# Substitutions in a minibinder against a histidine kinase

Histidine kinase target: MNLGELVKKKGAEVFSVKAKNTVATALVAMNEKHIGAMLVLDEEGKLAGIITERDLLMVCHKCGEVKYVHELMTAKDKLFCLNPKDSIQDAMKLMTSKKVRHLPILEGDALVGIVSIGDIVKELLEEVEQENKYLNEYITGQNI

Starting minibinder: SEIEALVEAIKEKIEAYAEENSDWDAVAKWVEENGKEIIEDLQEELGINLYISDEKRKQIMGYIALLKEQAEEEPNQ

Nothing was measured experimentally; all structures and effects on binding are model predictions.

## Helix 3 and the flanking loops

In round 1, L66Y/E74D was predicted to weaken binding. Binder Leu66 had packed against target Ile117, while binder Glu74 only grazed target Arg54. The variant could not be placed reliably on the target, so its contacts offered no explanation.

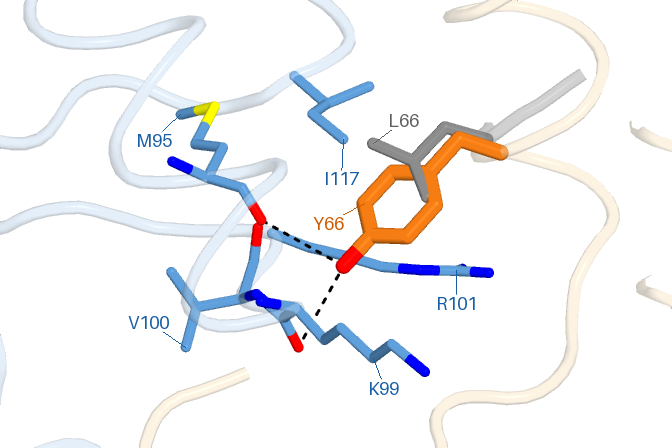
L66Y near target Met95, Lys99 and Ile117, with the old side chain gray, the new one orange and target residues blue. Here and below, any dashes link polar atoms that lie close in one sampled model; the text follows the consensus of the predictions, so the two can differ.

In round 2, the Y63M substitution greatly enhanced predicted affinity and became the current lead. In binder helix 3, Tyr63 had packed against target Met92 and Ile117 and hydrogen-bonded to Thr96 and the Met92 backbone. Methionine gave up both bonds, kept the packing and reached target Ile120, while binder Leu66 gained contact with target Met95. A flexible, nonpolar chain probably fitted this hydrophobic patch better than a rigid phenol.

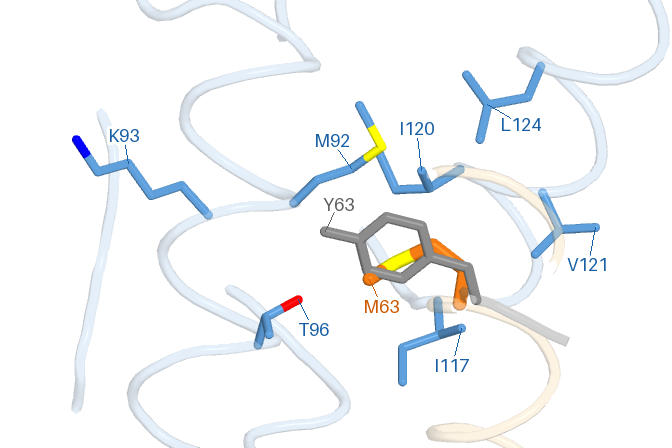
Y63M among target Met92, Thr96, Ile117 and Ile120.

In round 3, S1Y/L67I amounted to a predicted downgrade. Either residue at the binder's N-terminus merely brushed target Glu129. Binder Ile67 retained packing on target Ile117 but lacked the leucine's backbone hydrogen bond to target Arg101. A β-branched side chain may have suited helix 3 less well, although the substitutions were not separated.

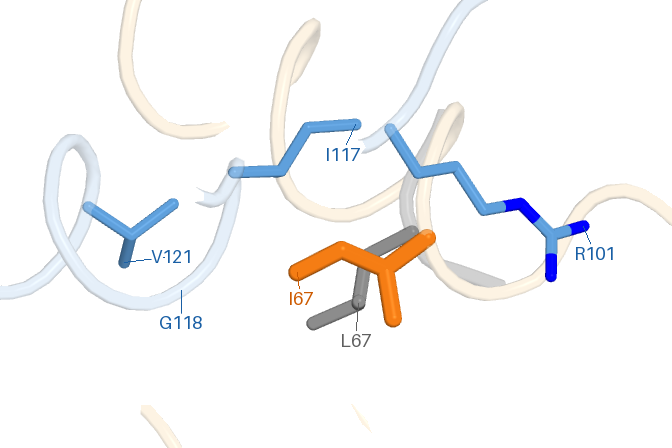
L67I beside target Arg101 and Ile117.

In round 4, the prediction was that I52T/A71I would make binding much weaker. Binder loop residue Ile52 had rested against target Val128, which the smaller, polar threonine hardly reached. Binder Ile71 packed against target Arg54 and Arg101, where alanine had only skimmed Arg54. Lost hydrophobic contact or added bulk could have been responsible.

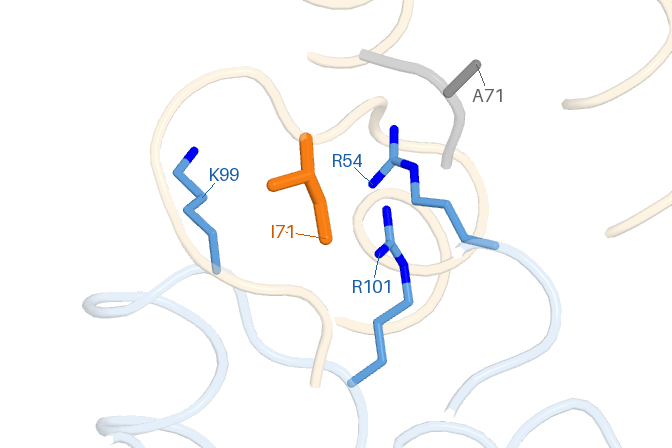
A71I near target Arg54, Lys99 and Arg101, with the old binder superposed on the new pose.

## The helical bundle and its connecting loop

In round 5, variant I3L/G62V was classed as affinity-enhancing by prediction and became the current lead. In binder helix 1, Leu3 covered target Leu125, Val128 and Glu129, as isoleucine had. Binder Val62 lightly touched target Thr96, where glycine had no stable contact, and binder Glu69 lost its salt bridge to target Lys99. These contacts did not explain the gain; replacing a flexible glycine may have steadied helix 3.

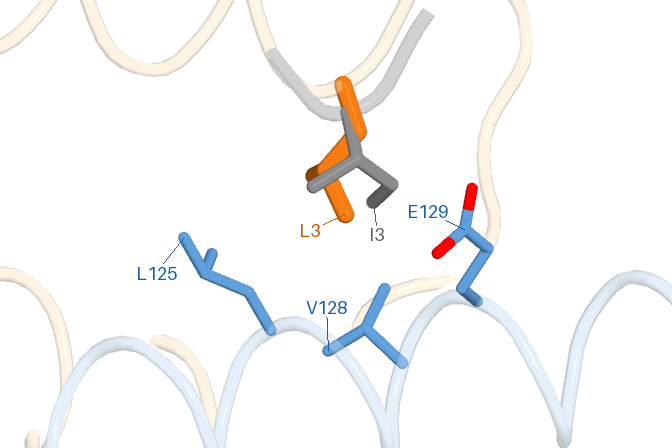
I3L against target Leu125, Val128 and Glu129.

In round 6, L50P/L67V lost heavily to the current lead on predicted affinity. Binder Leu50 and Leu67 had packed against target Asn132 and Ile117, respectively, and the variant yielded no trustworthy binding mode. Proline may have distorted the loop, or valine may have been too short for the hydrophobic patch.

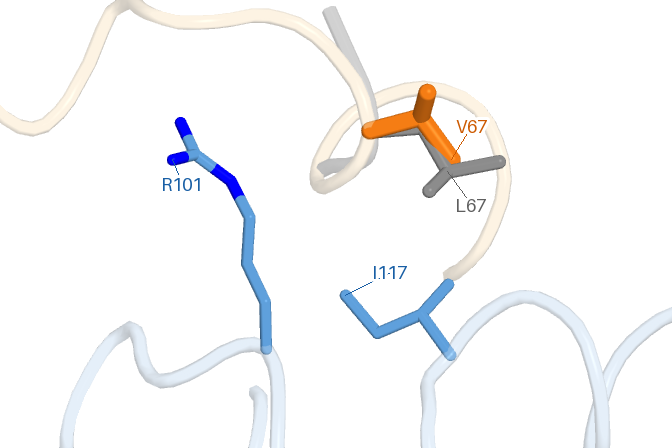
L67V near target Arg101 and Ile117.

In round 7, W24Y/E69Q improved predicted binding and was carried forward. In binder helix 2, Tyr24 lay against target Lys99, as tryptophan had. Binder Gln69 made no persistent contact, giving up the glutamate's backbone hydrogen bond to target Arg101, while binder Asn76 gained a hydrogen bond to target Arg54. The tail may have settled more favorably, but neither substitution could be credited alone.

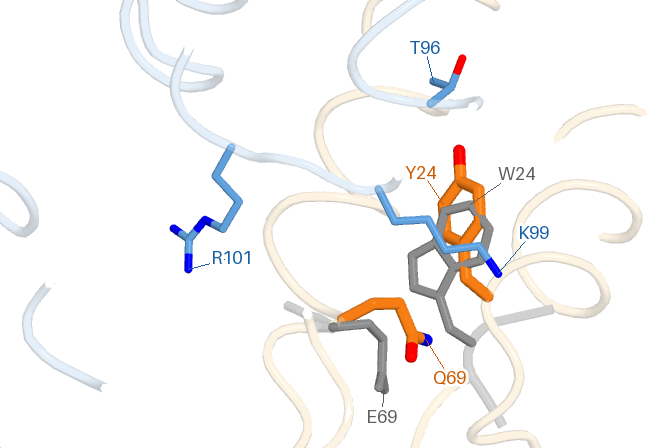
W24Y/E69Q with target Thr96, Lys99 and Arg101.

In round 8, the S1Y/Y51N pair sharply reduced predicted affinity. Binder Tyr1 packed against and hydrogen-bonded to target Glu129, which serine had scarcely met. Binder Asn51 kept the tyrosine's contact with target Leu135 and backbone bond to Asn132. However, binder Leu3 lost target Val128, and binder Glu72 lost its backbone bond to target Arg54. A small amide may also have covered Leu135 less effectively than a ring.

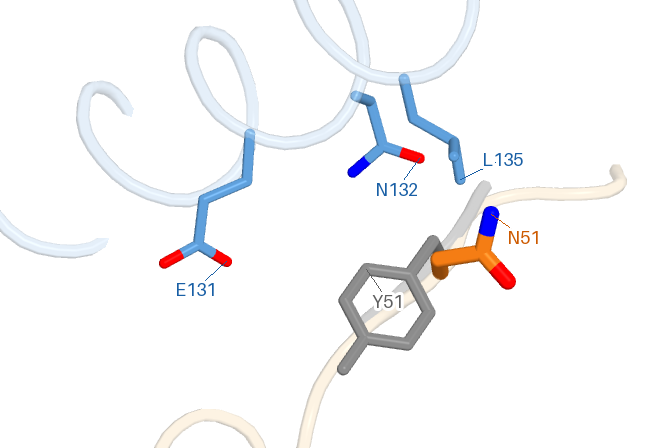
Y51N beside target Glu131, Asn132 and Leu135.

## The C-terminal tail and helix 3

In round 9, N76F/Q77H represented a downgrade in modelled binding. Binder Asn76 had hydrogen-bonded to target Arg54, Asp55 and Thr74. Binder Gln77 had packed among target Ile50, Leu79, Phe80 and Val100, forming hydrogen bonds with the backbones of Phe80, Arg101 and His102. Neither replacement held a stable contact, suggesting that rings could not reproduce the amides' bonding geometry.

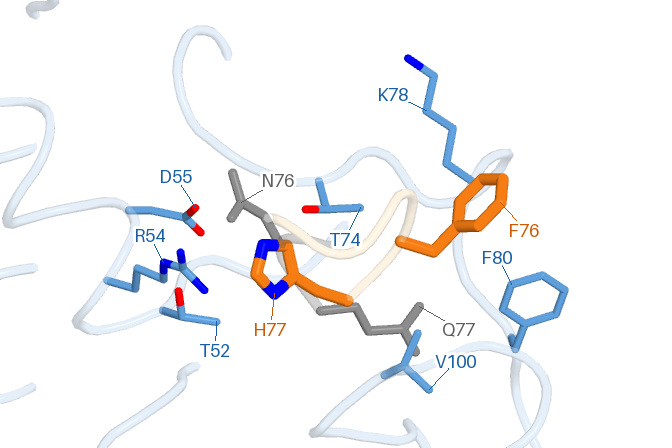
N76F/Q77H near target Arg54, Asp55, Thr74, Phe80 and Val100.

In round 10, Q59L/Q70Y was expected to make binding far weaker. Binder Leu59 kept the glutamine's contacts with target Met92 and Leu124. Binder Tyr70, replacing a glutamine that grazed target Arg101, packed against target Lys99, Arg101 and Ile117 and hydrogen-bonded to the Met95 backbone. Meanwhile, binder Tyr24 and Asp25 lost target Lys99, and binder Lys56 shifted its packing from target Leu124 to Glu127. The new ring may have displaced existing interactions.

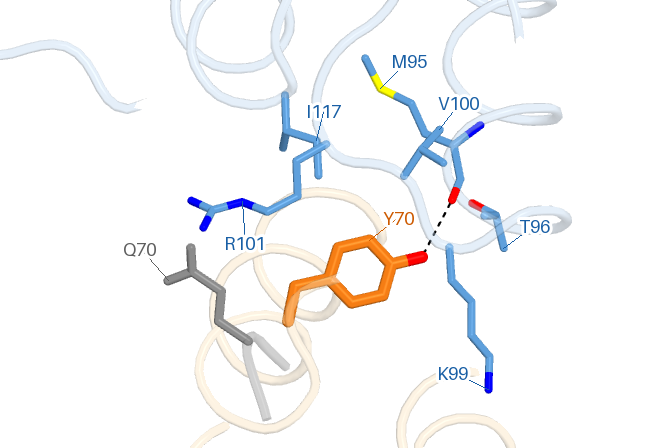
Q70Y among target Met95, Lys99, Arg101 and Ile117.

In round 11, variant K56Y/L66F was predicted to be affinity-lowering. Binder Tyr56 preserved packing on target Leu124 and Val128 but replaced the lysine's salt bridge to target Glu127 with a hydrogen bond and packing. Binder Phe66 kept target Met95, Lys99 and Ile117, traded Thr96 for Val100 and added a backbone bond to Arg101. As in round 1, a ring at position 66 may have been too bulky, though it was never tested alone.

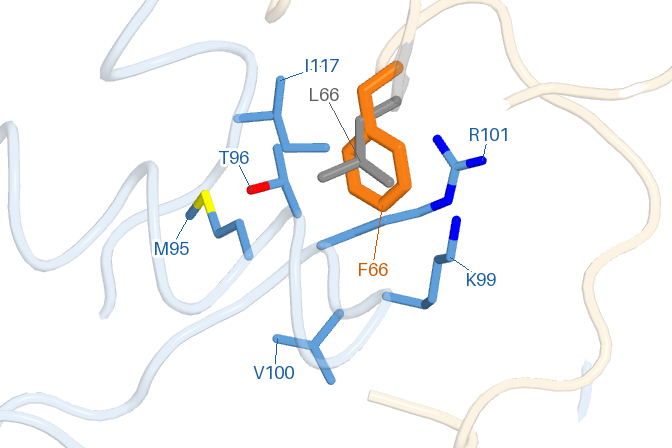
L66F among target Met95, Thr96, Lys99, Val100 and Ile117.

In round 12, K56I/E74D roughly tied with the current lead on predicted affinity and was not adopted. Binder Ile56 packed only against target Glu127, losing the salt bridge and contact with Leu124 and Val128. Binder Asp74 exchanged a salt bridge to target Arg101 for a backbone bond to Arg54 and packing on Lys99; binder Gln70 also gained target Arg54. The new contacts may have compensated, or both bridges may have contributed little.

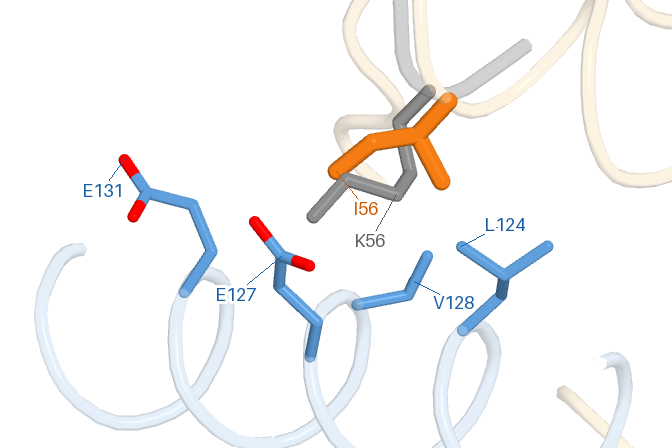
K56I near target Leu124, Glu127 and Val128.

In round 13, E73D had essentially no predicted effect on binding and was not kept. Both acidic residues in the binder's tail only brushed target Arg54, consistent with a peripheral position, although binder Gln70 again picked up contact with that arginine.

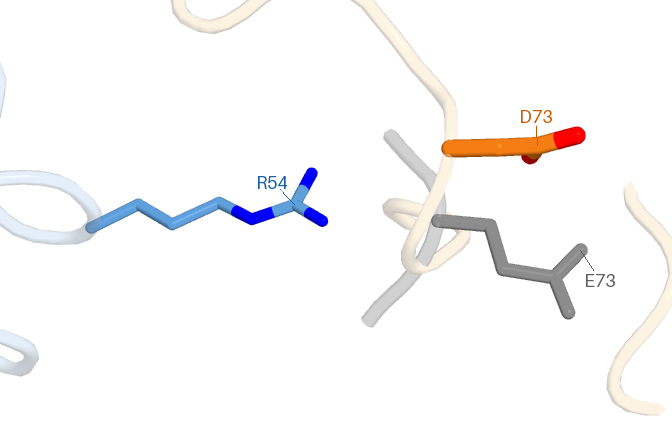
E73D beside target Arg54.

In round 14, the E74F substitution was approximately neutral for predicted affinity, leaving the current lead unchanged. Binder Phe74 lost the packing and salt bridge with target Arg101 and only grazed target Arg54. That ion pair therefore appeared dispensable, perhaps because water competed for the charges.

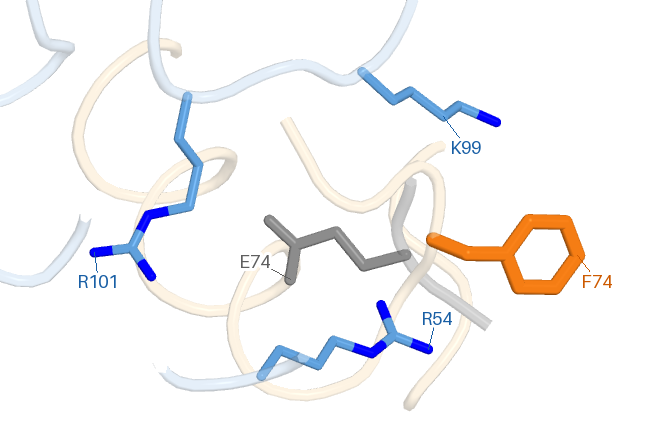
E74F near target Arg54, Lys99 and Arg101.

## Both ends of the interface

In round 15, L3E/Q77N came out as a predicted downgrade. Binder Glu3 lost target Val128 and placed a negative charge near target Glu129. The shorter binder Asn77 still bonded to the backbones of target Phe80 and His102, but lost the Arg101 bond and packing on Ile50, Leu79 and Phe80. Binder Leu50, Ile60 and Asn76 also shed contacts. Repulsion and reduced reach were both plausible causes.

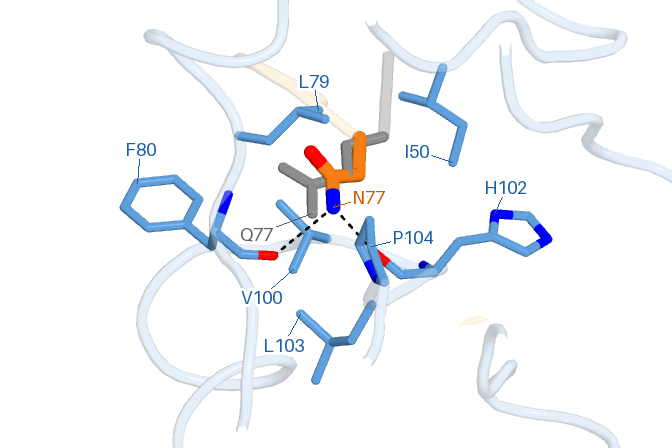
Q77N near target Ile50, Leu79, Phe80, Val100 and His102.

In round 16, the prediction indicated that Q59L/A71Q would make binding much weaker. Binder Leu59 retained target Met92, but both it and binder Lys56 lost target Leu124. Binder Gln71 kept alanine's backbone bond to target Arg54 and added packing on Arg54 and Arg101 and a bond to the Lys99 backbone, while binder Asn76 lost its Arg54 hydrogen bond. Either substitution was suspect: Q59L and a larger residue at 71 had each accompanied a large loss before.

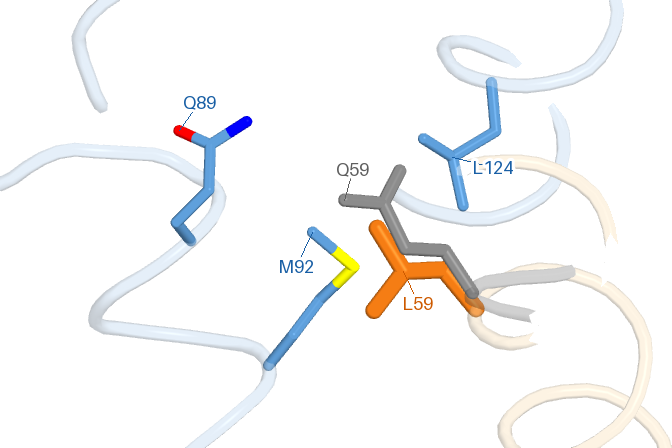
Q59L beside target Gln89, Met92 and Leu124.

In round 17, variant L3I/Y51M was rated affinity-lowering in the model. Binder Ile3 kept target Leu125, Val128 and Glu129, and binder Met51 kept target Asn132 and Leu135. Elsewhere, binder Ile60 lost target Leu125, and binder Glu72 and Asn76 each lost an interaction with target Arg54. The local contacts did not explain the decline; a subtle shift in pose might have.

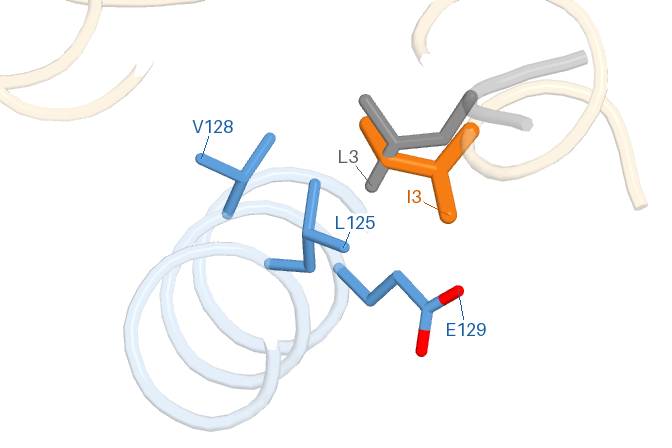
L3I against target Leu125, Val128 and Glu129.

## The resulting interface

The best design was the round 7 variant, carrying I3L/W24Y/G62V/Y63M/E69Q. Its interface was modelled with confidence, and its predicted binding far exceeded that of the start.

Resulting sequence: SELEALVEAIKEKIEAYAEENSDYDAVAKWVEENGKEIIEDLQEELGINLYISDEKRKQIMVMIALLKQQAEEEPNQ

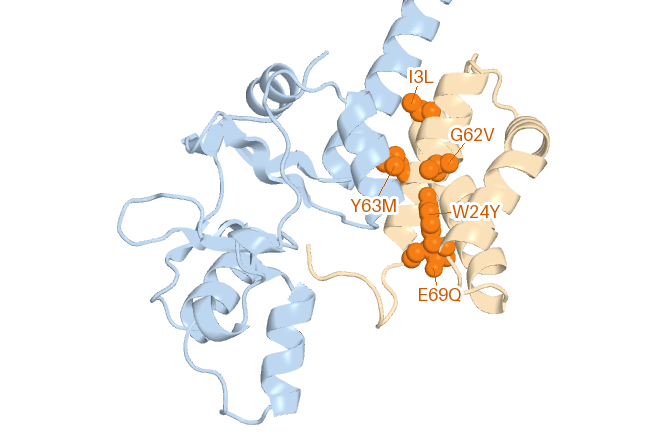
The whole complex, with the target pale blue, the binder pale orange and side chains differing from the start as orange spheres.

The predictions favored nonpolar coverage of the target's helices. The clearest preference was binder Met63 over tyrosine against target Met92, Ile117 and Ile120, with binder Leu66 and Leu67 alongside. Binder Leu3, Val7, Ile52 and Ile60 covered target Leu125 and Val128, and binder Leu50 and Tyr51 met target Asn132 and Leu135. Among polar contacts, the predictions favored the amides of binder Gln59 at target Met92 and Leu124, binder Asn76 at target Arg54 and Asp55, and binder Gln77 at the backbones of target Phe80 and His102. Binder positions 73 and 74 tolerated the substitutions tried.

On the evidence of paired substitutions only, the predictions disfavored rings at binder positions 66, 70, 76 and 77, β-branching at 67, bulk at 71, leucine at 59, proline at 50, smaller residues at 51 and 52, and an acid facing target Glu129. Added contacts repeatedly failed to improve predicted binding when established ones were lost.